The starting design was an antibody Fv, with a heavy chain (HC) and a light chain (LC), against a bacterial protein containing a HicB-like antitoxin domain. It had no reliably modelled position on that target.

Target sequence: MREVIIYHGEDSYWIAECPSLPGCISQGKTKEEAIQNAKEAISCYIHALEEDHLSVPSERFDAMVVAV

Starting Fv: VH: QVQLQQPGAELVKPGASVKLSCKASGYTFTSHWMHWVKQRPGRGLEWIGRIYAELDTRAYNEKFKSKATLQVDKPSSTAYMQLSSLTSEDSAVYYCARLPFGPVMRRSYWGQGTTLTVSS VL: QAVVTQESALTTSPGETVTLTCRSSTGAITYNNYANWVQEKPDHLFTGLIGGTSNRVPGVPARFSGSLIGDKAALTITGGQTEDEAIYFCALDPYMRLVFGGGTKLTVL

This is the structural model for those sequences.
Amino acid sequence: MREVIIYHGEDSYWIAECPSLPGCISQGKTKEEAIQNAKEAISCYIHALEEDHLSVPSERFDAMVVAV
Amino acid sequence: QVQLQQPGAELVKPGASVKLSCKASGYTFTSHWMHWVKQRPGRGLEWIGRIYAELDTRAYNEKFKSKATLQVDKPSSTAYMQLSSLTSEDSAVYYCARLPFGPVMRRSYWGQGTTLTVSS
Amino acid sequence: QAVVTQESALTTSPGETVTLTCRSSTGAITYNNYANWVQEKPDHLFTGLIGGTSNRVPGVPARFSGSLIGDKAALTITGGQTEDEAIYFCALDPYMRLVFGGGTKLTVL
């Protein structure tokens, strides 16, 4: 299970970022599409690391939203 | 070694449908995207769509949503693309491909392509 | 849908450095577009060169490099060779809505 941060991007696109997997960023025209693409991207990212015998970063469940 | 095997050619009549195959080997088929790409001379490459078998999900280029249907047969590690209502515009070389994603998945593998000829 | 534009043709000579570019109609190309570069040689022989903007595919010669230059993605061939004569495609967003450019025909004379 991985935390995903969802926010609105440019041109009515939604962005989905997986903070625990560096560079695992997805997008979609709807929130639902962005989430589905993120599920695929996370799965594919992890399998690629495993096939290359690289360590898979652990999920720490420490993402926060703060006002600055 | 990763391989994607496609038939070399298909000849079909206008108005018919065809189902193009792509047999994968050398990797865990269900755990990677399989993409389909159309190539016509002078037209470059056009992305048709992708299928992800582990989650049973598909994404299509809007241009091809009513033309192409992507399927897999997991036991045989074979991807399929069905093209319907064929016209001369569908005459092209069609590739299956496993394409790069993000900073960790950089390798790409392409089938040799199937030349589809739509002719009376 | 985005349109990805590449030079239609470029000519270079053995030993010269040449840069191919890739531009998106929707705005500047960033690392989040995951720009890819693919080489096509005769008889539909495709070889992936660069993934994720700048990451060389294992086994690809070091003369191939990828980068961002201004608003564009770029493929640079440093010290080109006659065997580099090919068509080069740029592709963006391979897991969302993959969009290929029209391809650049590189001639090496």
């Amino acid at each position: 299970m991985r935390e995903v941060i969802i926010y609105h991007g440019e041109d009515s696109y939604w962005i989905a970022e997986c903070p625990s997997l560096p560079g695992c960023i997805s997008q979609g025209k709807t929130k639902e599409e962005a989430i589905q693409n993120a599920k695929e991207a996370i799965s594919c990212y992890i399998h690629a690391l495993e096939e290359d015998h690289l360590s898979v970063p652990s999920e720490r469940f420490d993402a926060m939203v703060v006002a600055v | 070694q990763v391989q994607l095997q496609q038939p070399g050619a298909e000849l079909v009549k206008p108005g018919a449908s065809v189902k193009l195959s792509c047999k994968a080997s050398g990797y865990t088929f269900t755990s990677h995207w399989m993409h389909w790409v159309k190539q016509r001379p002078g037209r470059g490459l056009e992305w048709i769509g992708r299928i992800y078998a582990e989650l049973d999900t598909r994404a299509y280029n809007e241009k091809f949503k009513s033309k192409a249907t992507l399927q897999v047969d997991k036991p045989s590690s074979t991807a399929y693309m069905q093209l319907s209502s064929l016209t001369s515009e569908d005459s092209a070389v069609y590739y299956c491909a496993r394409l790069p994603f993000g900073p960790v998945m950089r390798r790409s593998y392409w089938g040799q392509g199937t030349t589809l000829t739509v002719s009376s | 849908q985005a349109v990805v534009t590449q030079e239609s043709a470029l000519t270079t000579s053995p030993g010269e450095t040449v840069t191919l570019t890739c531009r998106s109609s929707t705005g500047a190309i960033t690392y989040n577009n995951y720009a890819n570069w693919v080489q096509e040689k005769p008889d539909h022989l495709f070889t992936g060169l660069i993934g994720g903007t700048s990451n060389r595919v294992p086994g690809v010669p070091a003369r191939f490099s990828g980068s961002l230059i201004g608003d564009k993605a770029a493929l640079t061939i440093t010290g080109g060779q006659t065997e580099d004569e090919a068509i080069y495609f740029c592709a963006l967003d391979p897991y969302m809505r993959l969009v290929f450019g029209g391809g650049t025909k590189l001639t090496v004379l």

All structures and verdicts here were computed, and no affinity was measured. Numbering runs sequentially along each chain rather than following an antibody scheme, and residues without an HC or LC label belong to the target. Each design made one replacement in the template, meaning the best design up to that point.

With LC Thr30Lys in place, predicted binding rose. The position lies in CDR-L1, and the new lysine held no consistent contact with the target. A positive charge might suit a target rich in acidic residues, but with no dependable starting pose to compare against, the contacts could not explain the gain. This design became the template.

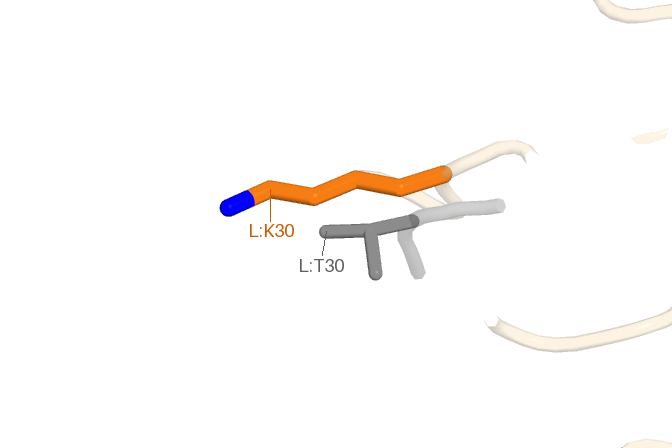
LC Thr30Lys, with no target residue near enough to draw; close-ups show the old side chain in gray, the new one in orange and target residues in blue. Only one of the repeated predictions is pictured each time, with dashes for its possible hydrogen bonds; the discussion ignores those that don't recur across predictions.

According to the prediction, the HC Tyr52Thr variant bound worse than the template. In CDR-H2, the tyrosine had rested against Glu40, Ser43 and Cys44 on a target helix and hydrogen-bonded to Ser43. With threonine, the Fv could no longer be placed with confidence. Threonine keeps a hydroxyl but lacks the ring and its reach, which probably mattered for covering this stretch of helix. The tyrosine stayed.

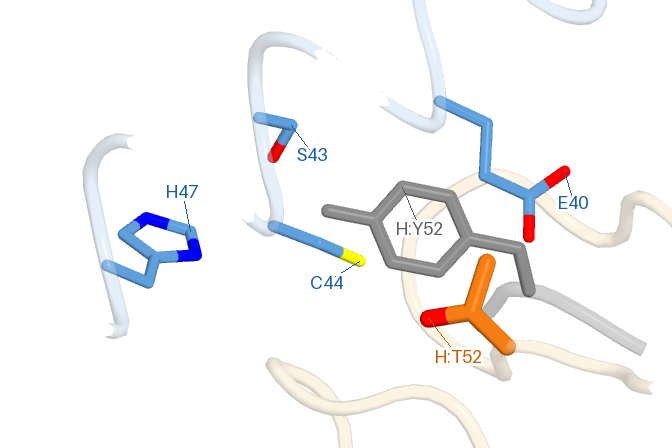
HC Tyr52Thr beside target Glu40, Ser43, Cys44 and His47.

LC Pro94Ser greatly strengthened predicted binding. This CDR-L3 proline had only grazed Gln27, and the serine made no lasting contact at all. Elsewhere, HC Phe101 stopped packing against Ala41. Neither change accounts for the gain, though releasing proline's backbone constraint may have let the loop settle better. The template now carried LC Thr30Lys/Pro94Ser.

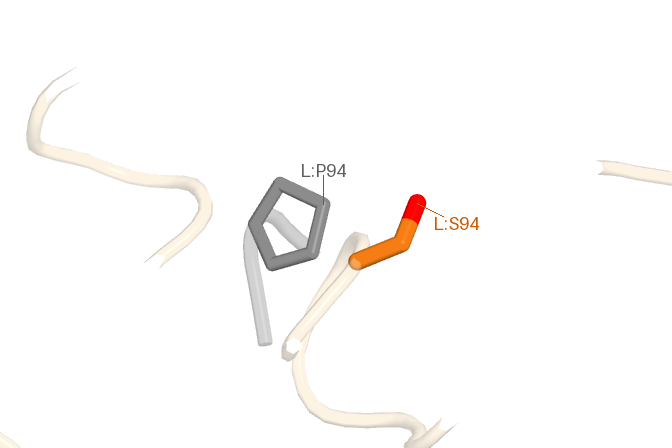
LC Pro94Ser, with no target residue within drawing range.

The short version for HC Pro103His: likely much worse binding. The proline, in CDR-H3, had packed against Gly23 in a target loop, whereas histidine only brushed Pro22 and Gly23. Glycine has no side chain, so a compact ring can sit right against its backbone. The larger, polar histidine presumably fitted less closely, and it also gave up proline's hold on the loop's shape. It was dropped.

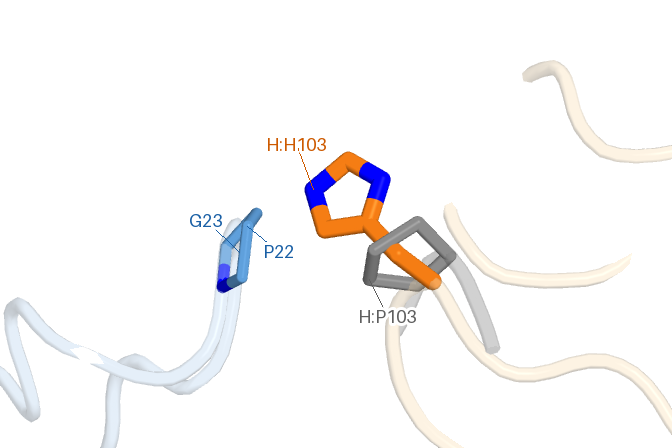
HC Pro103His next to target Pro22 and Gly23.

For the HC Trp33Glu variant, the computed strength of binding shrank. The CDR-H1 tryptophan had hydrogen-bonded to Glu40 and packed against Glu40, Ala41 and Cys44. Glutamate still touched Glu40 and Cys44, but it replaced the hydrogen bond with a close approach of two negative charges, the likeliest cause of the decline. HC Glu62 gained a salt bridge to Lys29 and HC Arg106 a hydrogen bond to the Cys44 backbone, while LC Met96 left Ser26. The template was unchanged.

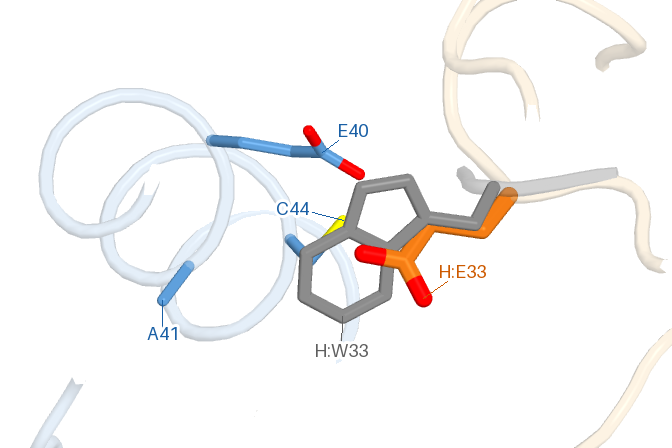
HC Trp33Glu with target Glu40, Ala41 and Cys44.

LC Tyr95Phe was predicted to be unfavorable for binding. The CDR-L3 tyrosine had packed against Tyr13 and Gln27. Without the hydroxyl, the ring lay against Ile15 and the strand residues Ile25, Ser26 and Gln27. LC Met96 picked up Glu40 and Ala41, and HC His32 picked up Glu51, but HC Arg50 lost its hydrogen bond to Asn37 and HC Leu55 came off Lys39. The extra packing may have come at the expense of the CDR-H2 fit, and the replacement was not kept.

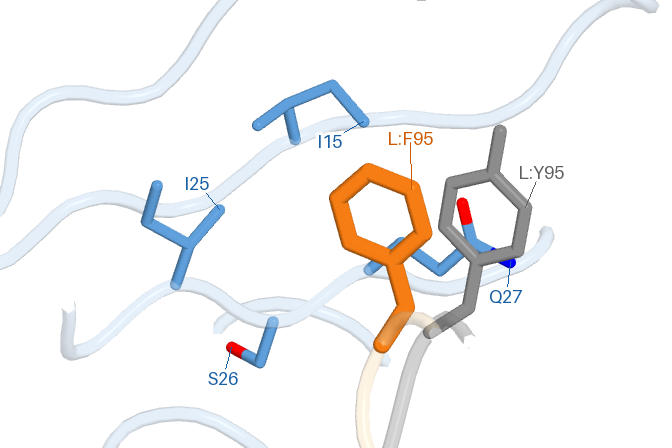
LC Tyr95Phe near target Ile15, Ile25, Ser26 and Gln27, with the old binder overlaid on the new pose.

With HC Met105Val in place, modelled binding fell sharply. The CDR-H3 methionine had reached Cys44 and Tyr45, while valine kept no stable contact. HC Tyr52 also lost Cys44, and HC Arg98 lost its salt bridge to Glu51. In exchange, HC Pro103 met Tyr45, and HC Arg106 bonded to Glu51 and the Ala48 backbone. Both side chains are hydrophobic, so the trouble was probably shape, with the short, branched valine unable to reach as far as a flexible methionine. Methionine was retained.

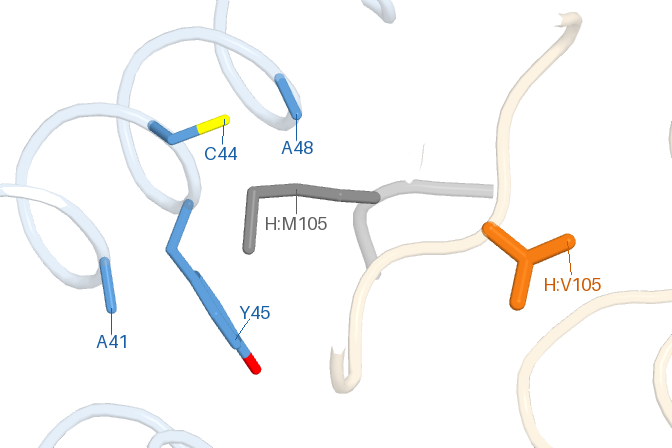
HC Met105Val facing target Ala41, Cys44, Tyr45 and Ala48.

According to the prediction, the LC Lys30Thr variant, which restored the original residue, bound far worse than the template. In this template, with LC Ser94 present, the lysine packed against Glu10 and formed a salt bridge with it. Threonine had no persistent contact. LC Tyr95 also moved from Tyr13 toward Ile25 and Ser26, and HC Phe101 returned to Ala41. The lost charge pair is a plausible cause, and the comparison showed that LC Pro94Ser alone did not deliver the template's predicted performance. The lysine stayed.

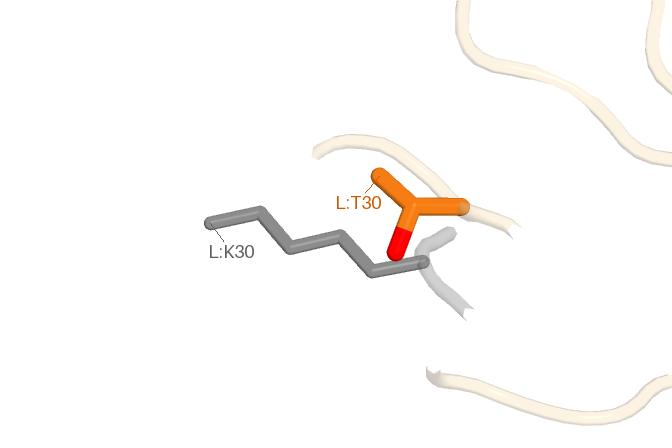
LC Lys30Thr, with the old binder overlaid on the new pose and no target residue close enough to show.

HC Arg98Ile severely weakened predicted binding. This arginine, at the base of CDR-H3, had formed a salt bridge with Glu51. Isoleucine cannot pair with a carboxylate, and the variant had no dependable pose. Losing the charge may explain this, although an arginine here often supports the loop's own structure as well. The replacement was discarded.

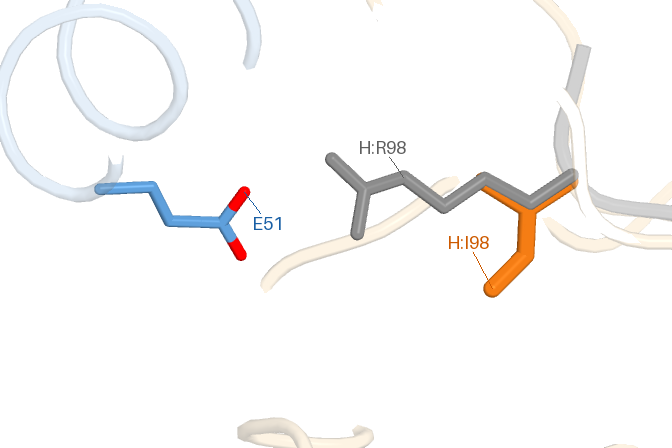
HC Arg98Ile and target Glu51, with the variant overlaid on the earlier design's pose.

The short version for LC Tyr95Arg: likely much worse binding. Arginine kept the tyrosine's contacts with Tyr13 and Gln27 and added a salt bridge to Asp11, so the contacts alone do not explain the drop. Perhaps a flexible, charged chain filled the space less well than a ring. Since phenylalanine had also done worse, the position seemed to prefer the ring and hydroxyl together, and tyrosine remained.

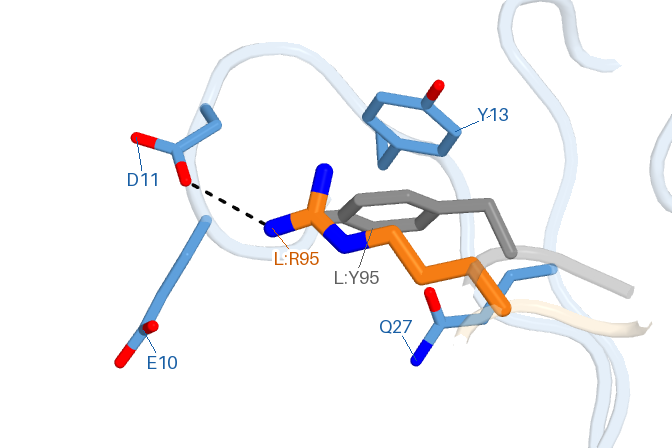
LC Tyr95Arg among target Glu10, Asp11, Tyr13 and Gln27.

For the HC Trp33Lys variant, the predicted strength of binding stayed about the same. Lysine traded tryptophan's hydrogen bond to Glu40 for a salt bridge and still packed against Glu40 and Cys44, though not Ala41. In CDR-H3, HC Pro103 gained Tyr45, HC Val104 gained Ala48, and HC Arg106 took over the Glu51 salt bridge from HC Arg98. Set beside the glutamate result, this suggested that the large ring was dispensable if its substitute suited Glu40. With no clear gain, the template stood.

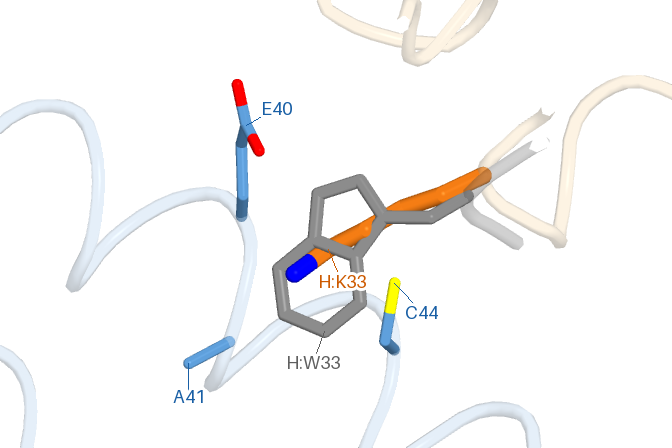
HC Trp33Lys alongside target Glu40, Ala41 and Cys44.

HC Tyr52His had essentially no effect on predicted binding. The pose changed, however. Where tyrosine had contacted Glu40, Ser43 and Cys44, histidine packed against Pro22 and hydrogen-bonded to its backbone. The level result therefore came from a different arrangement and did not show that histidine could do the tyrosine's job on the helix. It was not carried forward.

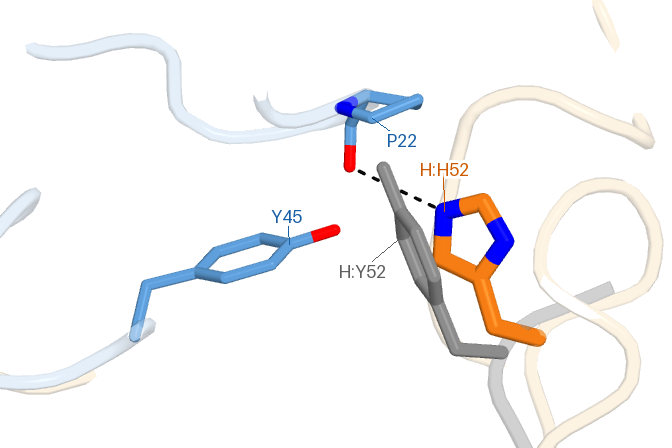
HC Tyr52His near target Pro22 and Tyr45, with the old binder overlaid on the new pose.

With HC Trp33Gln in place, predicted binding rose substantially. Glutamine kept the hydrogen bond to Glu40 and the packing on Cys44, while giving up tryptophan's packing on Glu40 and Ala41. HC His32 and HC Arg107 came against Glu51, and HC Pro103 against Tyr45. HC Arg50 lost its hydrogen bond to Asn37, and LC Arg97 its salt bridge to Glu33.

A slimmer hydrogen-bond donor may have let the heavy-chain loops seat better along the helix. Smaller size was evidently not enough, since the similarly shaped glutamate had done worse. Lysine had only broken even, perhaps because its charge was costly to bury near HC Arg50. The glutamine joined the template.

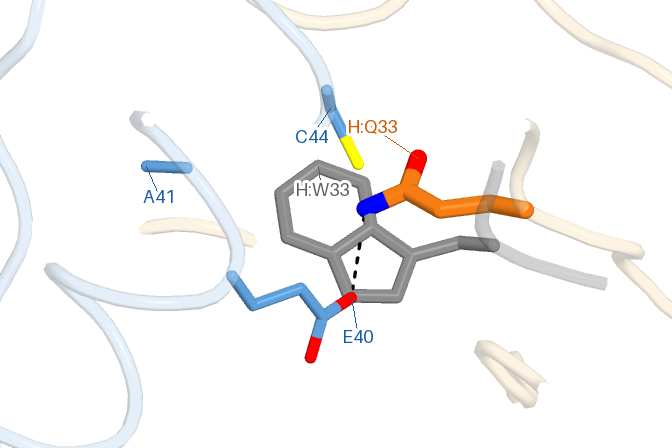
HC Trp33Gln against target Glu40, Ala41 and Cys44.

According to the prediction, the HC Tyr52Ser variant bound far worse than this new template. Serine made only glancing contact with Glu40, losing the tyrosine's packing on the helix and its hydrogen bond to Ser43. LC Arg97 regained its salt bridge to Glu33, which did not make up the difference. As with threonine, a hydroxyl on a short side chain seemed a poor substitute for one on a ring. Tyrosine was kept.

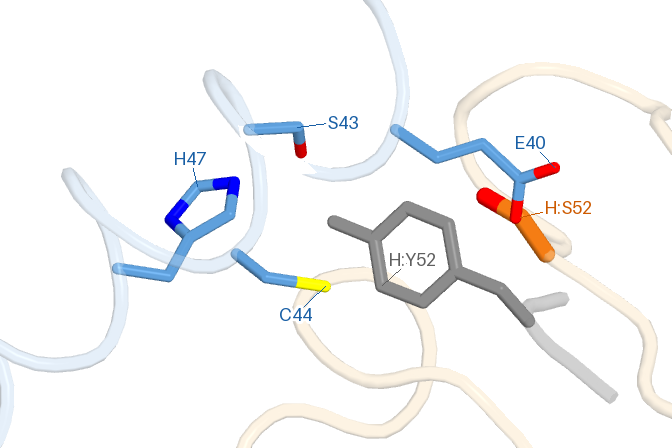
HC Tyr52Ser beside target Glu40, Ser43, Cys44 and His47.

LC Asn33Ile left predicted binding roughly unchanged. Neither side chain at this CDR-L1 position stayed in contact with the target, which would explain why swapping a polar residue for a hydrophobic one mattered so little. The template kept its asparagine.

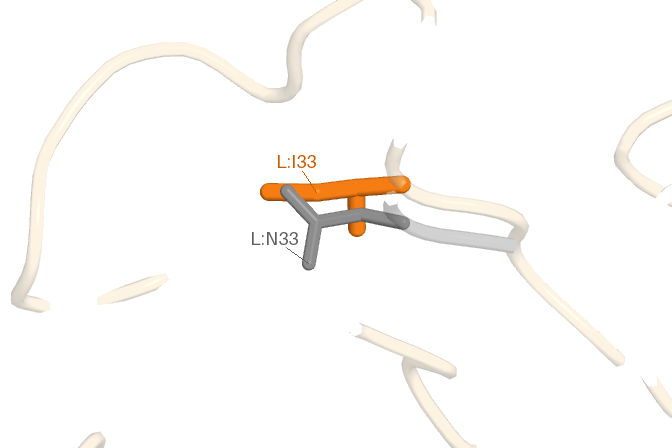
LC Asn33Ile, with no target residue near enough to display.

The best design overall combined LC Thr30Lys/Pro94Ser with HC Trp33Gln. It was predicted to bind far better than the start, and its interface was modelled with confidence.

Final Fv: VH: QVQLQQPGAELVKPGASVKLSCKASGYTFTSHQMHWVKQRPGRGLEWIGRIYAELDTRAYNEKFKSKATLQVDKPSSTAYMQLSSLTSEDSAVYYCARLPFGPVMRRSYWGQGTTLTVSS VL: QAVVTQESALTTSPGETVTLTCRSSTGAIKYNNYANWVQEKPDHLFTGLIGGTSNRVPGVPARFSGSLIGDKAALTITGGQTEDEAIYFCALDSYMRLVFGGGTKLTVL

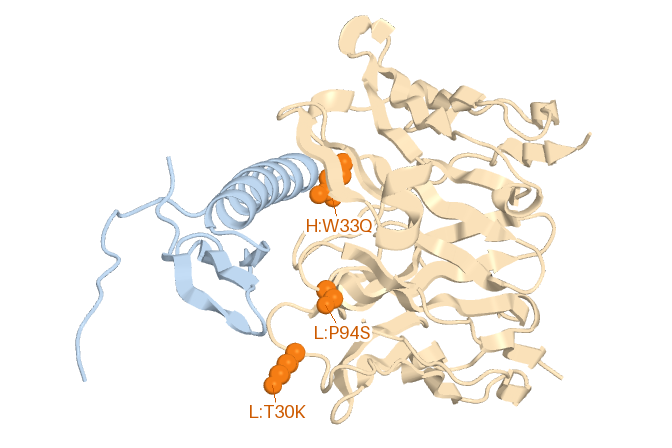
The whole final complex, with the target in pale blue, the binder in pale orange and side chains that differ from the start as orange spheres.

The predictions favored a binder whose heavy chain followed the target helix from Gln36 to Asp52. Glu40 drew polar partners: hydrogen bonds from HC Gln33 and HC Thr57, and a salt bridge from HC Arg50. Around Ser43 and Cys44, the preferred residue was HC Tyr52, with its ring and far-reaching hydroxyl, while HC Glu54 bonded to Ser43 and His47. The patch formed by Gly23, Cys44, Tyr45, Ala48 and Leu49 took nonpolar side chains, namely the compact HC Pro103, HC Val104 and the long HC Met105. The acidic end of the helix, Glu51 and Asp52, paired with HC Arg98, HC Arg106 and HC Arg107. Several of these supporting positions were never varied, so their roles rest on the modelled contacts alone.

The light chain covered the neighboring strand, with LC Asn32 on Ile25, LC Met96 on Ser26 and LC Tyr95 on Gln27. The predictions also favored LC Lys30 and LC Ser94, although neither held a steady target contact in the final model. They argued against a negative charge beside Glu40, short side chains at HC 52 or HC 105, histidine at HC 103, isoleucine at HC 98, and phenylalanine or arginine at LC 95, even where such a replacement brought new contacts.